The target is a MerR family transcriptional regulator from Actinomycetes.

Target sequence: MEHLLPGAVYAIIPTRPRRMDLDAFADAAGIHPELARRLVRLGLLDPERDPSGRLWFAPAQVAAYARLERLRTGLCLNYAALGLVVELLDRIAELERDLRTRHQTGGRTWTPTA

Starting minibinder sequence: HNNGPGREGGIEESRRLIAEARRVLREAREEGVESPKLRRYLALIRLLVRRLRKTDDPEEAELIRKVLRAAIEYYRELRAAQ

Here is the predicted structure of the unmutated complex.
Amino acid sequence: MEHLLPGAVYAIIPTRPRRMDLDAFADAAGIHPELARRLVRLGLLDPERDPSGRLWFAPAQVAAYARLERLRTGLCLNYAALGLVVELLDRIAELERDLRTRHQTGGRTWTPTA
Amino acid sequence: HNNGPGREGGIEESRRLIAEARRVLREAREEGVESPKLRRYLALIRLLVRRLRKTDDPEEAELIRKVLRAAIEYYRELRAAQ
């Protein structure tokens, strides 16, 4: 029980990161843990994986899930079709980023505010 | 009062995209597309056309158009690679 460093007994104890395990994420998102696990397998959620293989979700991923669910229900998709849609949106973002990068050095015209 | 042009422009773009999507679907049917991945994208295109025709929400319609355009473009890219 004594895990205190010299002088640390009365120091400000760092707050833990607000990441969630699978069960905590599922509860926050209002879904069954097996659905959350399926969404990870389908690539629709992107949690961190620690060396032991456990999944850790950032709080922002609850909002990301809510956006996915609105897309799914609004388009009447099953989760497999939702995966295709997300893949397409990711490819669009990649292509737009690549085009911007390719033009940065050759076609860039900007004037610093000075 | 300023939202009228965006609504009318969106309806015209939807009409053009639906026509383009229907042409893609017809051509794929005539050619007998066999690839499972191509067929999944054709099914997605058909679903998106149905949703685009039914939606009353301008924000939903804009998202559907974005995804439908991307699906058509990617389908053609995949098909050309065969």

Every structure and every effect on binding described here was computed rather than measured.

## Trial 1

With Arg40→His + Tyr41→Asp in the binder's second helix, the modelled interface deteriorated. Neither the starting design nor this variant could be placed reliably on the target, so no particular contact could be blamed.

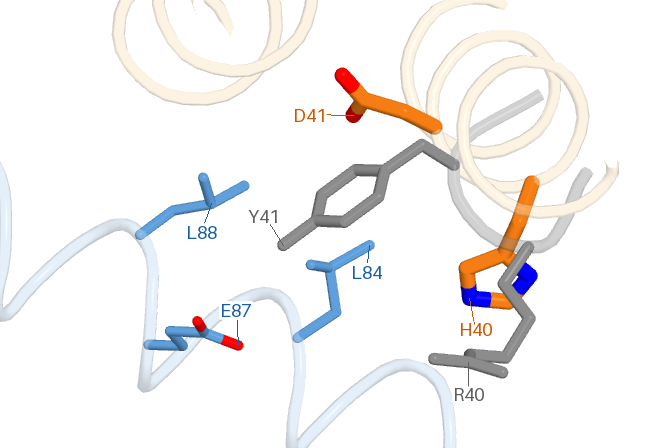
Binder Arg40→His + Tyr41→Asp near target Leu84, Glu87 and Leu88, with old side chains gray, new ones orange and target residues blue. Throughout, dashed lines are the polar contacts of just the one model drawn; the discussion ignores those that don't recur across predictions.

## Trial 2

Tyr41→Lys + Ala70→Tyr also made the modelled interface deteriorate. The binder traded an aromatic ring for a positive charge in helix 2 and gained a ring in helix 3, but its position remained too uncertain to interpret.

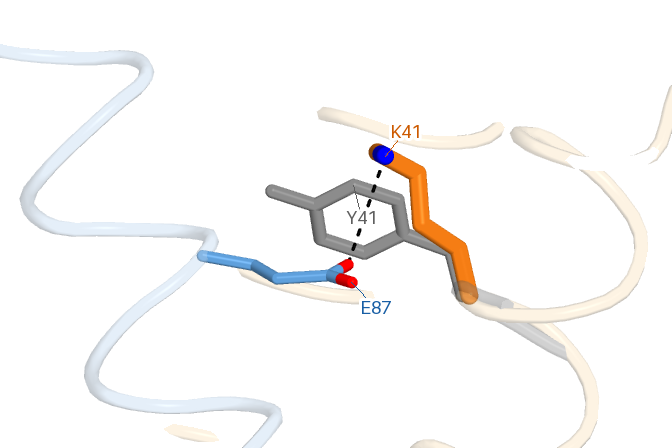
Binder Tyr41→Lys near target Glu87, with the old binder superimposed on the new pose.

## Trial 3

The modelled interface deteriorated with Arg51→His + Ala70→Leu + Tyr74→Met. These substitutions, spread over binder helices 2 and 3, again gave no dependable pose to explain the result.

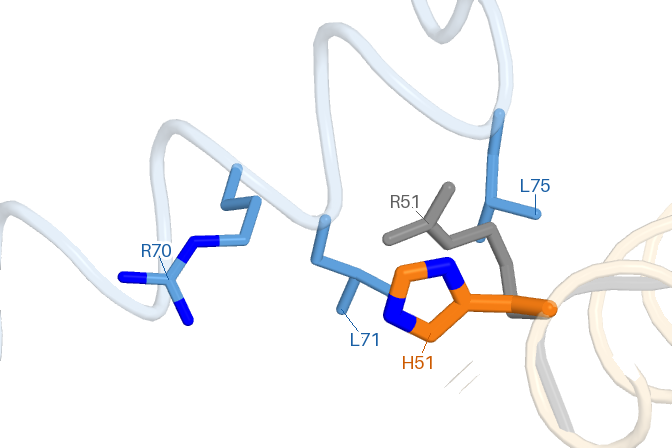
Binder Arg51→His near target Arg70, Leu71 and Leu75, with the old binder superimposed on the new pose.

## Trial 4

Leu48→Val + Ala71→Gln brought another deterioration in the modelled interface. Shortening a hydrophobic side chain in helix 2 and adding an amide in helix 3 left the binder's placement unresolved. The starting sequence remained the best design so far.

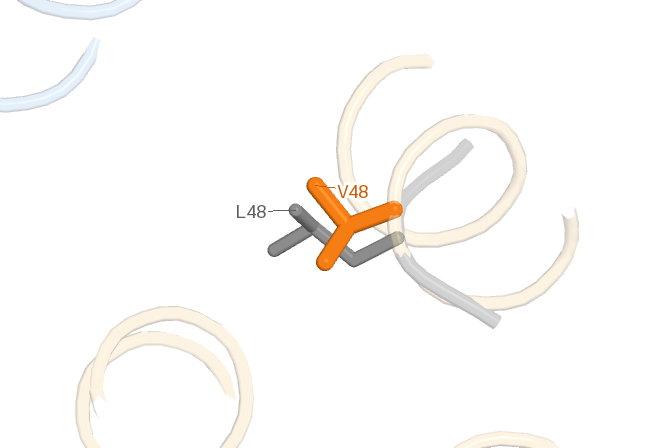
Binder Leu48→Val, with the old binder superimposed on the new pose and no target residue close enough to draw.

## Trial 5

Gly32→Arg + Glu60→Leu improved the modelled interface, and both substitutions were carried forward. The binder now had a defined pose, with its Leu60, in helix 3, resting against target Gly74 and Leu75. Leucine plausibly suited this nonpolar patch better than a carboxylate, which is costly to remove from water. Binder Arg32, in a loop, made no consistent target contact, although an indirect contribution remained possible.

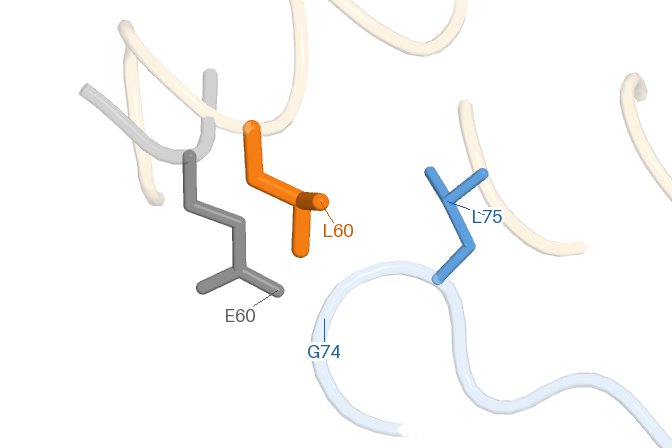
Binder Glu60→Leu beside target Gly74 and Leu75.

## Trial 6

After Leu47→Ser + Lys66→Arg, the modelled interface deteriorated and the pose became uncertain. Binder Leu47 had grazed target Leu77 and Ala81, while binder Lys66 had lain against target Ile92. Serine may have been too short to reach its neighbours, or arginine's broad tip may have fitted poorly.

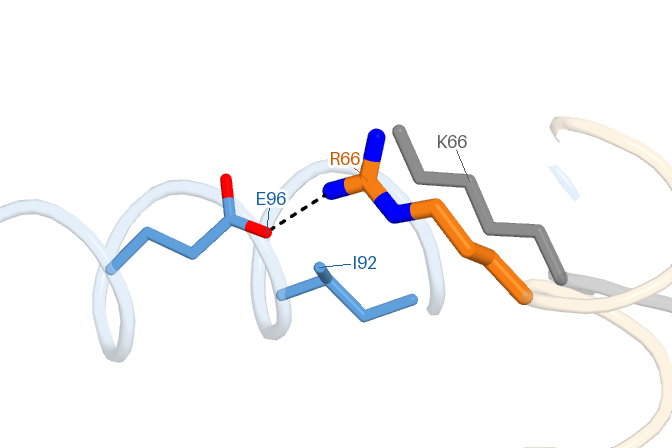
Binder Lys66→Arg beside target Ile92 and Glu96.

## Trial 7

Tyr41→Asn + Ile64→Trp + Tyr74→Asp caused a large deterioration in the modelled interface, leaving no reliable pose. Binder Tyr41 had covered target Leu84 and Leu88 and hydrogen-bonded to Glu87. Binder Ile64 had met target Leu75, and binder Tyr74 had leaned on target Leu88 and Arg91. Replacing both rings with short polar groups probably left the leucines poorly covered, and the bulky tryptophan may have added crowding.

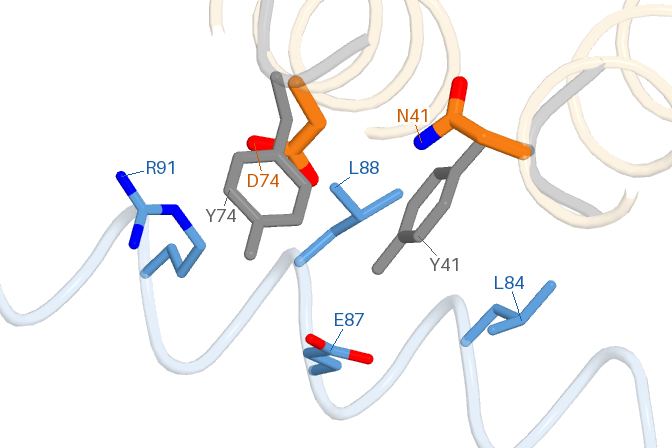
Binder Tyr41→Asn + Tyr74→Asp near target Leu84, Glu87, Leu88 and Arg91, with the variant superimposed on the earlier pose.

## Trial 8

The modelled interface improved with Leu47→Gln + Ile64→Asn, giving a new best design so far. Binder Leu47 had brushed target Leu77 and Ala81; glutamine kept these light contacts and also reached Cys76 and Asn78. An amide could suit this target loop, since loops often leave backbone groups free for polar partners. Binder Asn64 lay against target Leu75 as isoleucine had, so the contacts did not reveal its contribution.

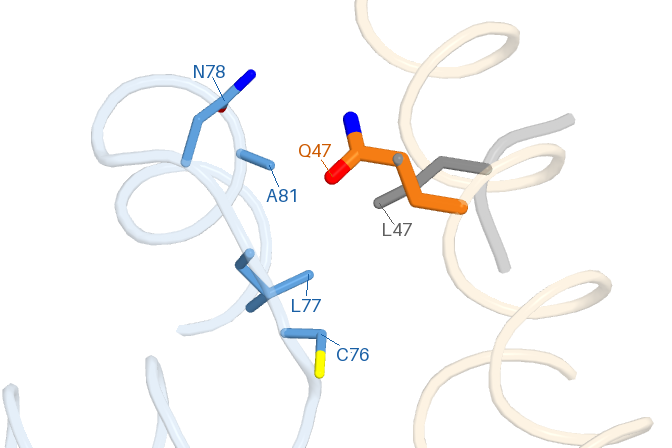
Binder Leu47→Gln beside target Cys76, Leu77, Asn78 and Ala81.

## Trial 9

Ile11→Glu + Arg40→Met left the modelled interface essentially unchanged, and the pair was not kept. Binder position 11, in helix 1, had no lasting target contact in either form. Binder Met40 packed against target Leu84, which arginine had only skimmed, but this closer contact brought no net gain alongside Glu11.

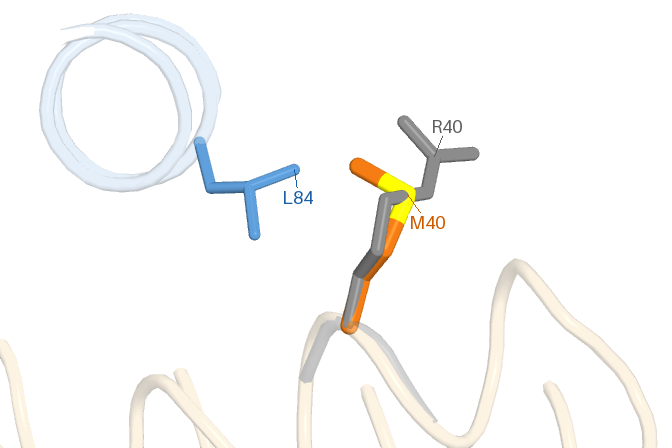
Binder Arg40→Met beside target Leu84, with the old binder superimposed on the new pose.

## Trial 10

With Leu60→Glu + Ala70→Asn, the modelled interface deteriorated. The restored glutamate scarcely reached target Gly74, where leucine had packed, and binder Asn64 lost target Leu75. Binder Asn70 still met target Ile92, but put a polar group against a hydrocarbon side chain.

Elsewhere, binder Arg40 gained a hydrogen bond to the backbone of target Ala80, and binder Leu44 and Gln47 settled against target Leu77. These gains apparently could not offset the poorer match along helix 3.

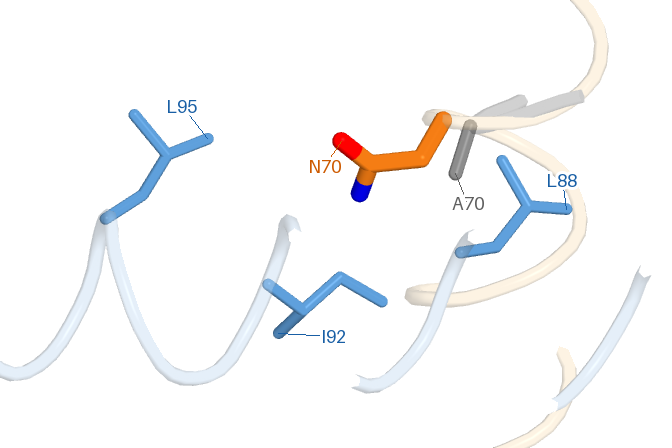
Binder Ala70→Asn near target Leu88, Ile92 and Leu95.

## Trial 11

Tyr41→Trp + Ala43→Asp + Arg51→Ser improved the modelled interface, and all three were retained. Binder Trp41 gave up tyrosine's hydrogen bond to target Glu87 but kept Leu84 and Leu88 covered with a larger ring system. Binder Asp43 lightly touched target Asn78, whereas alanine had made no regular contact.

Binder Arg51 had rested on target Cys76; serine instead packed against target Leu75 and hydrogen-bonded to its backbone. Binder Gln47 also gained a hydrogen bond, to the backbone of target Asn78. The shorter side chain at 51 may have let helix 2 sit closer to the loop, though no substitution could be credited alone.

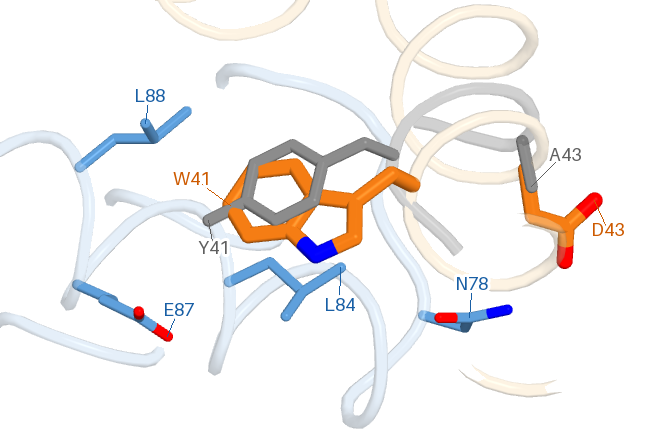
Binder Tyr41→Trp + Ala43→Asp near target Asn78, Leu84, Glu87 and Leu88.

## Trial 12

The modelled interface deteriorated sharply with Gln47→Leu + Ser51→Arg + Tyr74→Phe. Binder Leu47 only brushed target Leu75 through Asn78 and Ala81, while binder Arg51 packed against target Leu75 and Cys76. Both backbone hydrogen bonds were gone. Because binder Phe74 kept tyrosine's contacts with target Leu88 and Arg91, those lost bonds were the likelier cause.

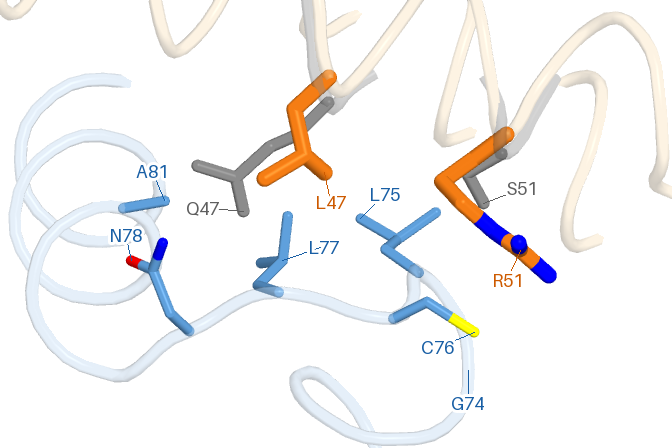
Binder Gln47→Leu + Ser51→Arg beside target Gly74, Leu75, Cys76, Leu77, Asn78 and Ala81.

## Trial 13

Trp41→Leu + Ala70→Met + Tyr74→Phe led to a steep deterioration of the modelled interface. Binder Leu41 lost target Leu88 and hardly reached Leu84, suggesting that hydrophobicity without sufficient size was inadequate here. Binder Met70 met the same target residues as alanine, Leu88 and Ile92, while binder Phe74 kept target Leu88 but lost Arg91.

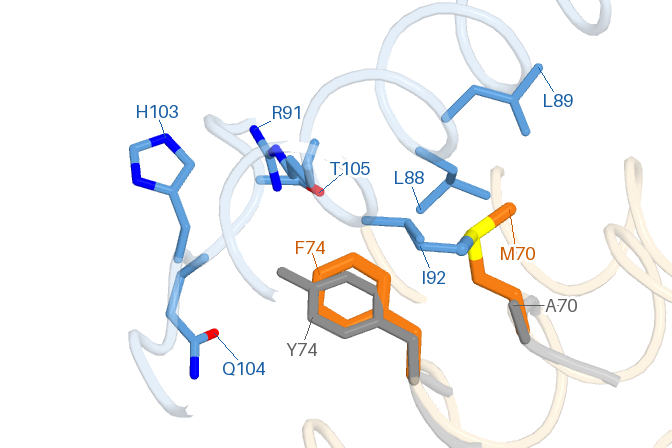
Binder Ala70→Met + Tyr74→Phe near target Leu88, Leu89, Arg91, Ile92, His103, Gln104 and Thr105, with the old binder superimposed on the new pose.

## Trial 14

Arg40→Met + Tyr74→Glu improved the modelled interface and became the best design so far. Binder Met40 again turned a glancing contact with target Leu84 into proper packing. Binder Glu74 only grazed target Leu88 and lost tyrosine's contact with Arg91. Attraction to that arginine was conceivable, but no salt bridge appeared. Since Met40 had also featured in the neutral trial 9, the contacts did not settle which substitution helped.

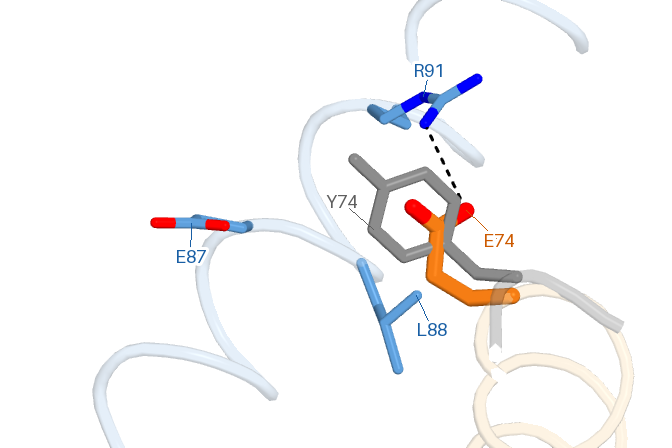
Binder Tyr74→Glu near target Glu87, Leu88 and Arg91.

## Trial 15

With Ala71→His + Glu74→Gln, the modelled interface deteriorated greatly and the binder lost its defined pose. Both original residues, in binder helix 3, had just touched target Leu88. Histidine may have crowded a space that accommodated alanine, or losing the negative charge near target Arg91 may have mattered.

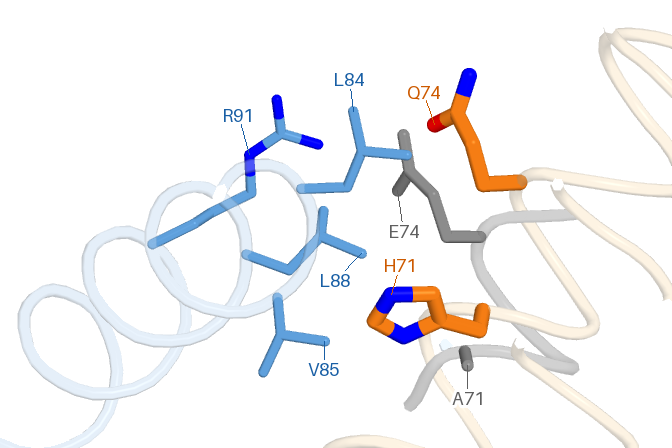
Binder Ala71→His + Glu74→Gln near target Leu84, Val85, Leu88 and Arg91.

## Trial 16

Leu48→Ala + Ala70→Gly produced a severe deterioration in the modelled interface. Binder position 48 lost its light contacts with target Leu75 and Leu77. Without alanine's methyl group, binder Gly70 lost target Ile92 and scarcely met Leu88; glycine may also have loosened the helix. Binder Leu44 lost target Ala81, and a new contact between binder Leu63 and target Leu89 did not compensate.

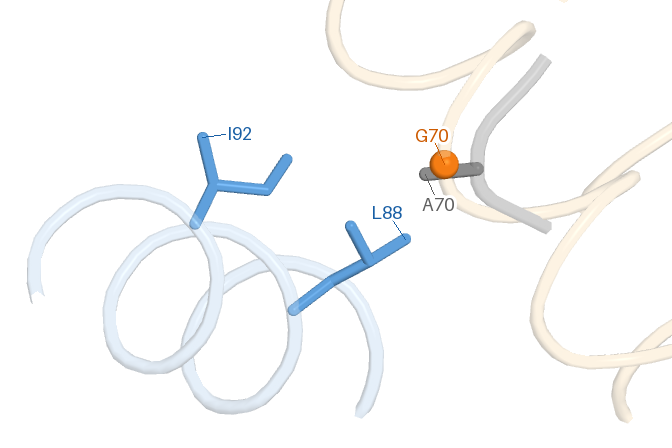
Binder Ala70→Gly beside target Leu88 and Ile92.

## The final design

The design from trial 14 was the best overall, combining the substitutions of trials 5, 8, 11 and 14. Its modelled interface was confidently placed and greatly improved over the start.

Final sequence: HNNGPGREGGIEESRRLIAEARRVLREAREERVESPKLRMWLDLIRQLVRSLRKTDDPELAELNRKVLRAAIEEYRELRAAQ

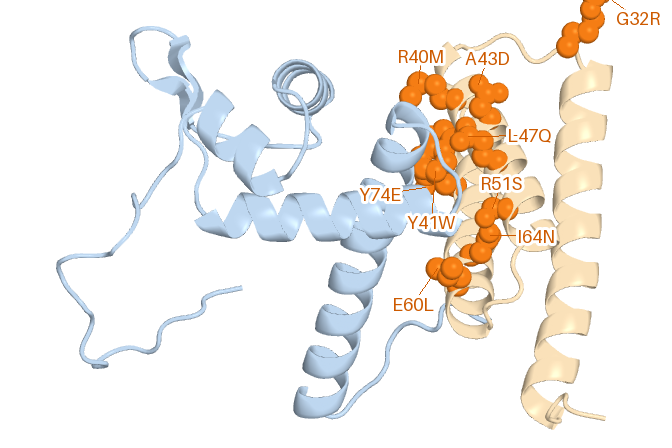
The final complex, with the target pale blue, the binder pale orange and side chains that differ from the start as orange spheres.

## What the target wants

The predictions favored nonpolar cover for the target's helical surface. Binder Met40 and the large ring of Trp41 covered target Leu84, with Trp41 extending to Leu88, while binder Leu44 met target Ala81, Leu84 and Val85. From helix 3, binder Val67 packed against target Val85 and Leu89, and the small Ala70 against target Leu88 and Ile92.

Around the target loop, they favored neutral polar side chains: binder Gln47 and Ser51 bonded to the backbones of target Asn78 and Leu75. Nearby, binder Leu60 and Asn64 met target Gly74 and Leu75. At the other end, binder Lys66 lay along target Ile92 and formed a salt bridge with Glu96, and glutamate was acceptable at binder position 74.

The predictions argued against smaller or charged residues at binder position 41, glutamate at 60, losing the backbone hydrogen bonds from 47 and 51, and replacing Ala70 with either glycine or something larger. Every substitution was tested alongside others, so these preferences remained inferences from combinations.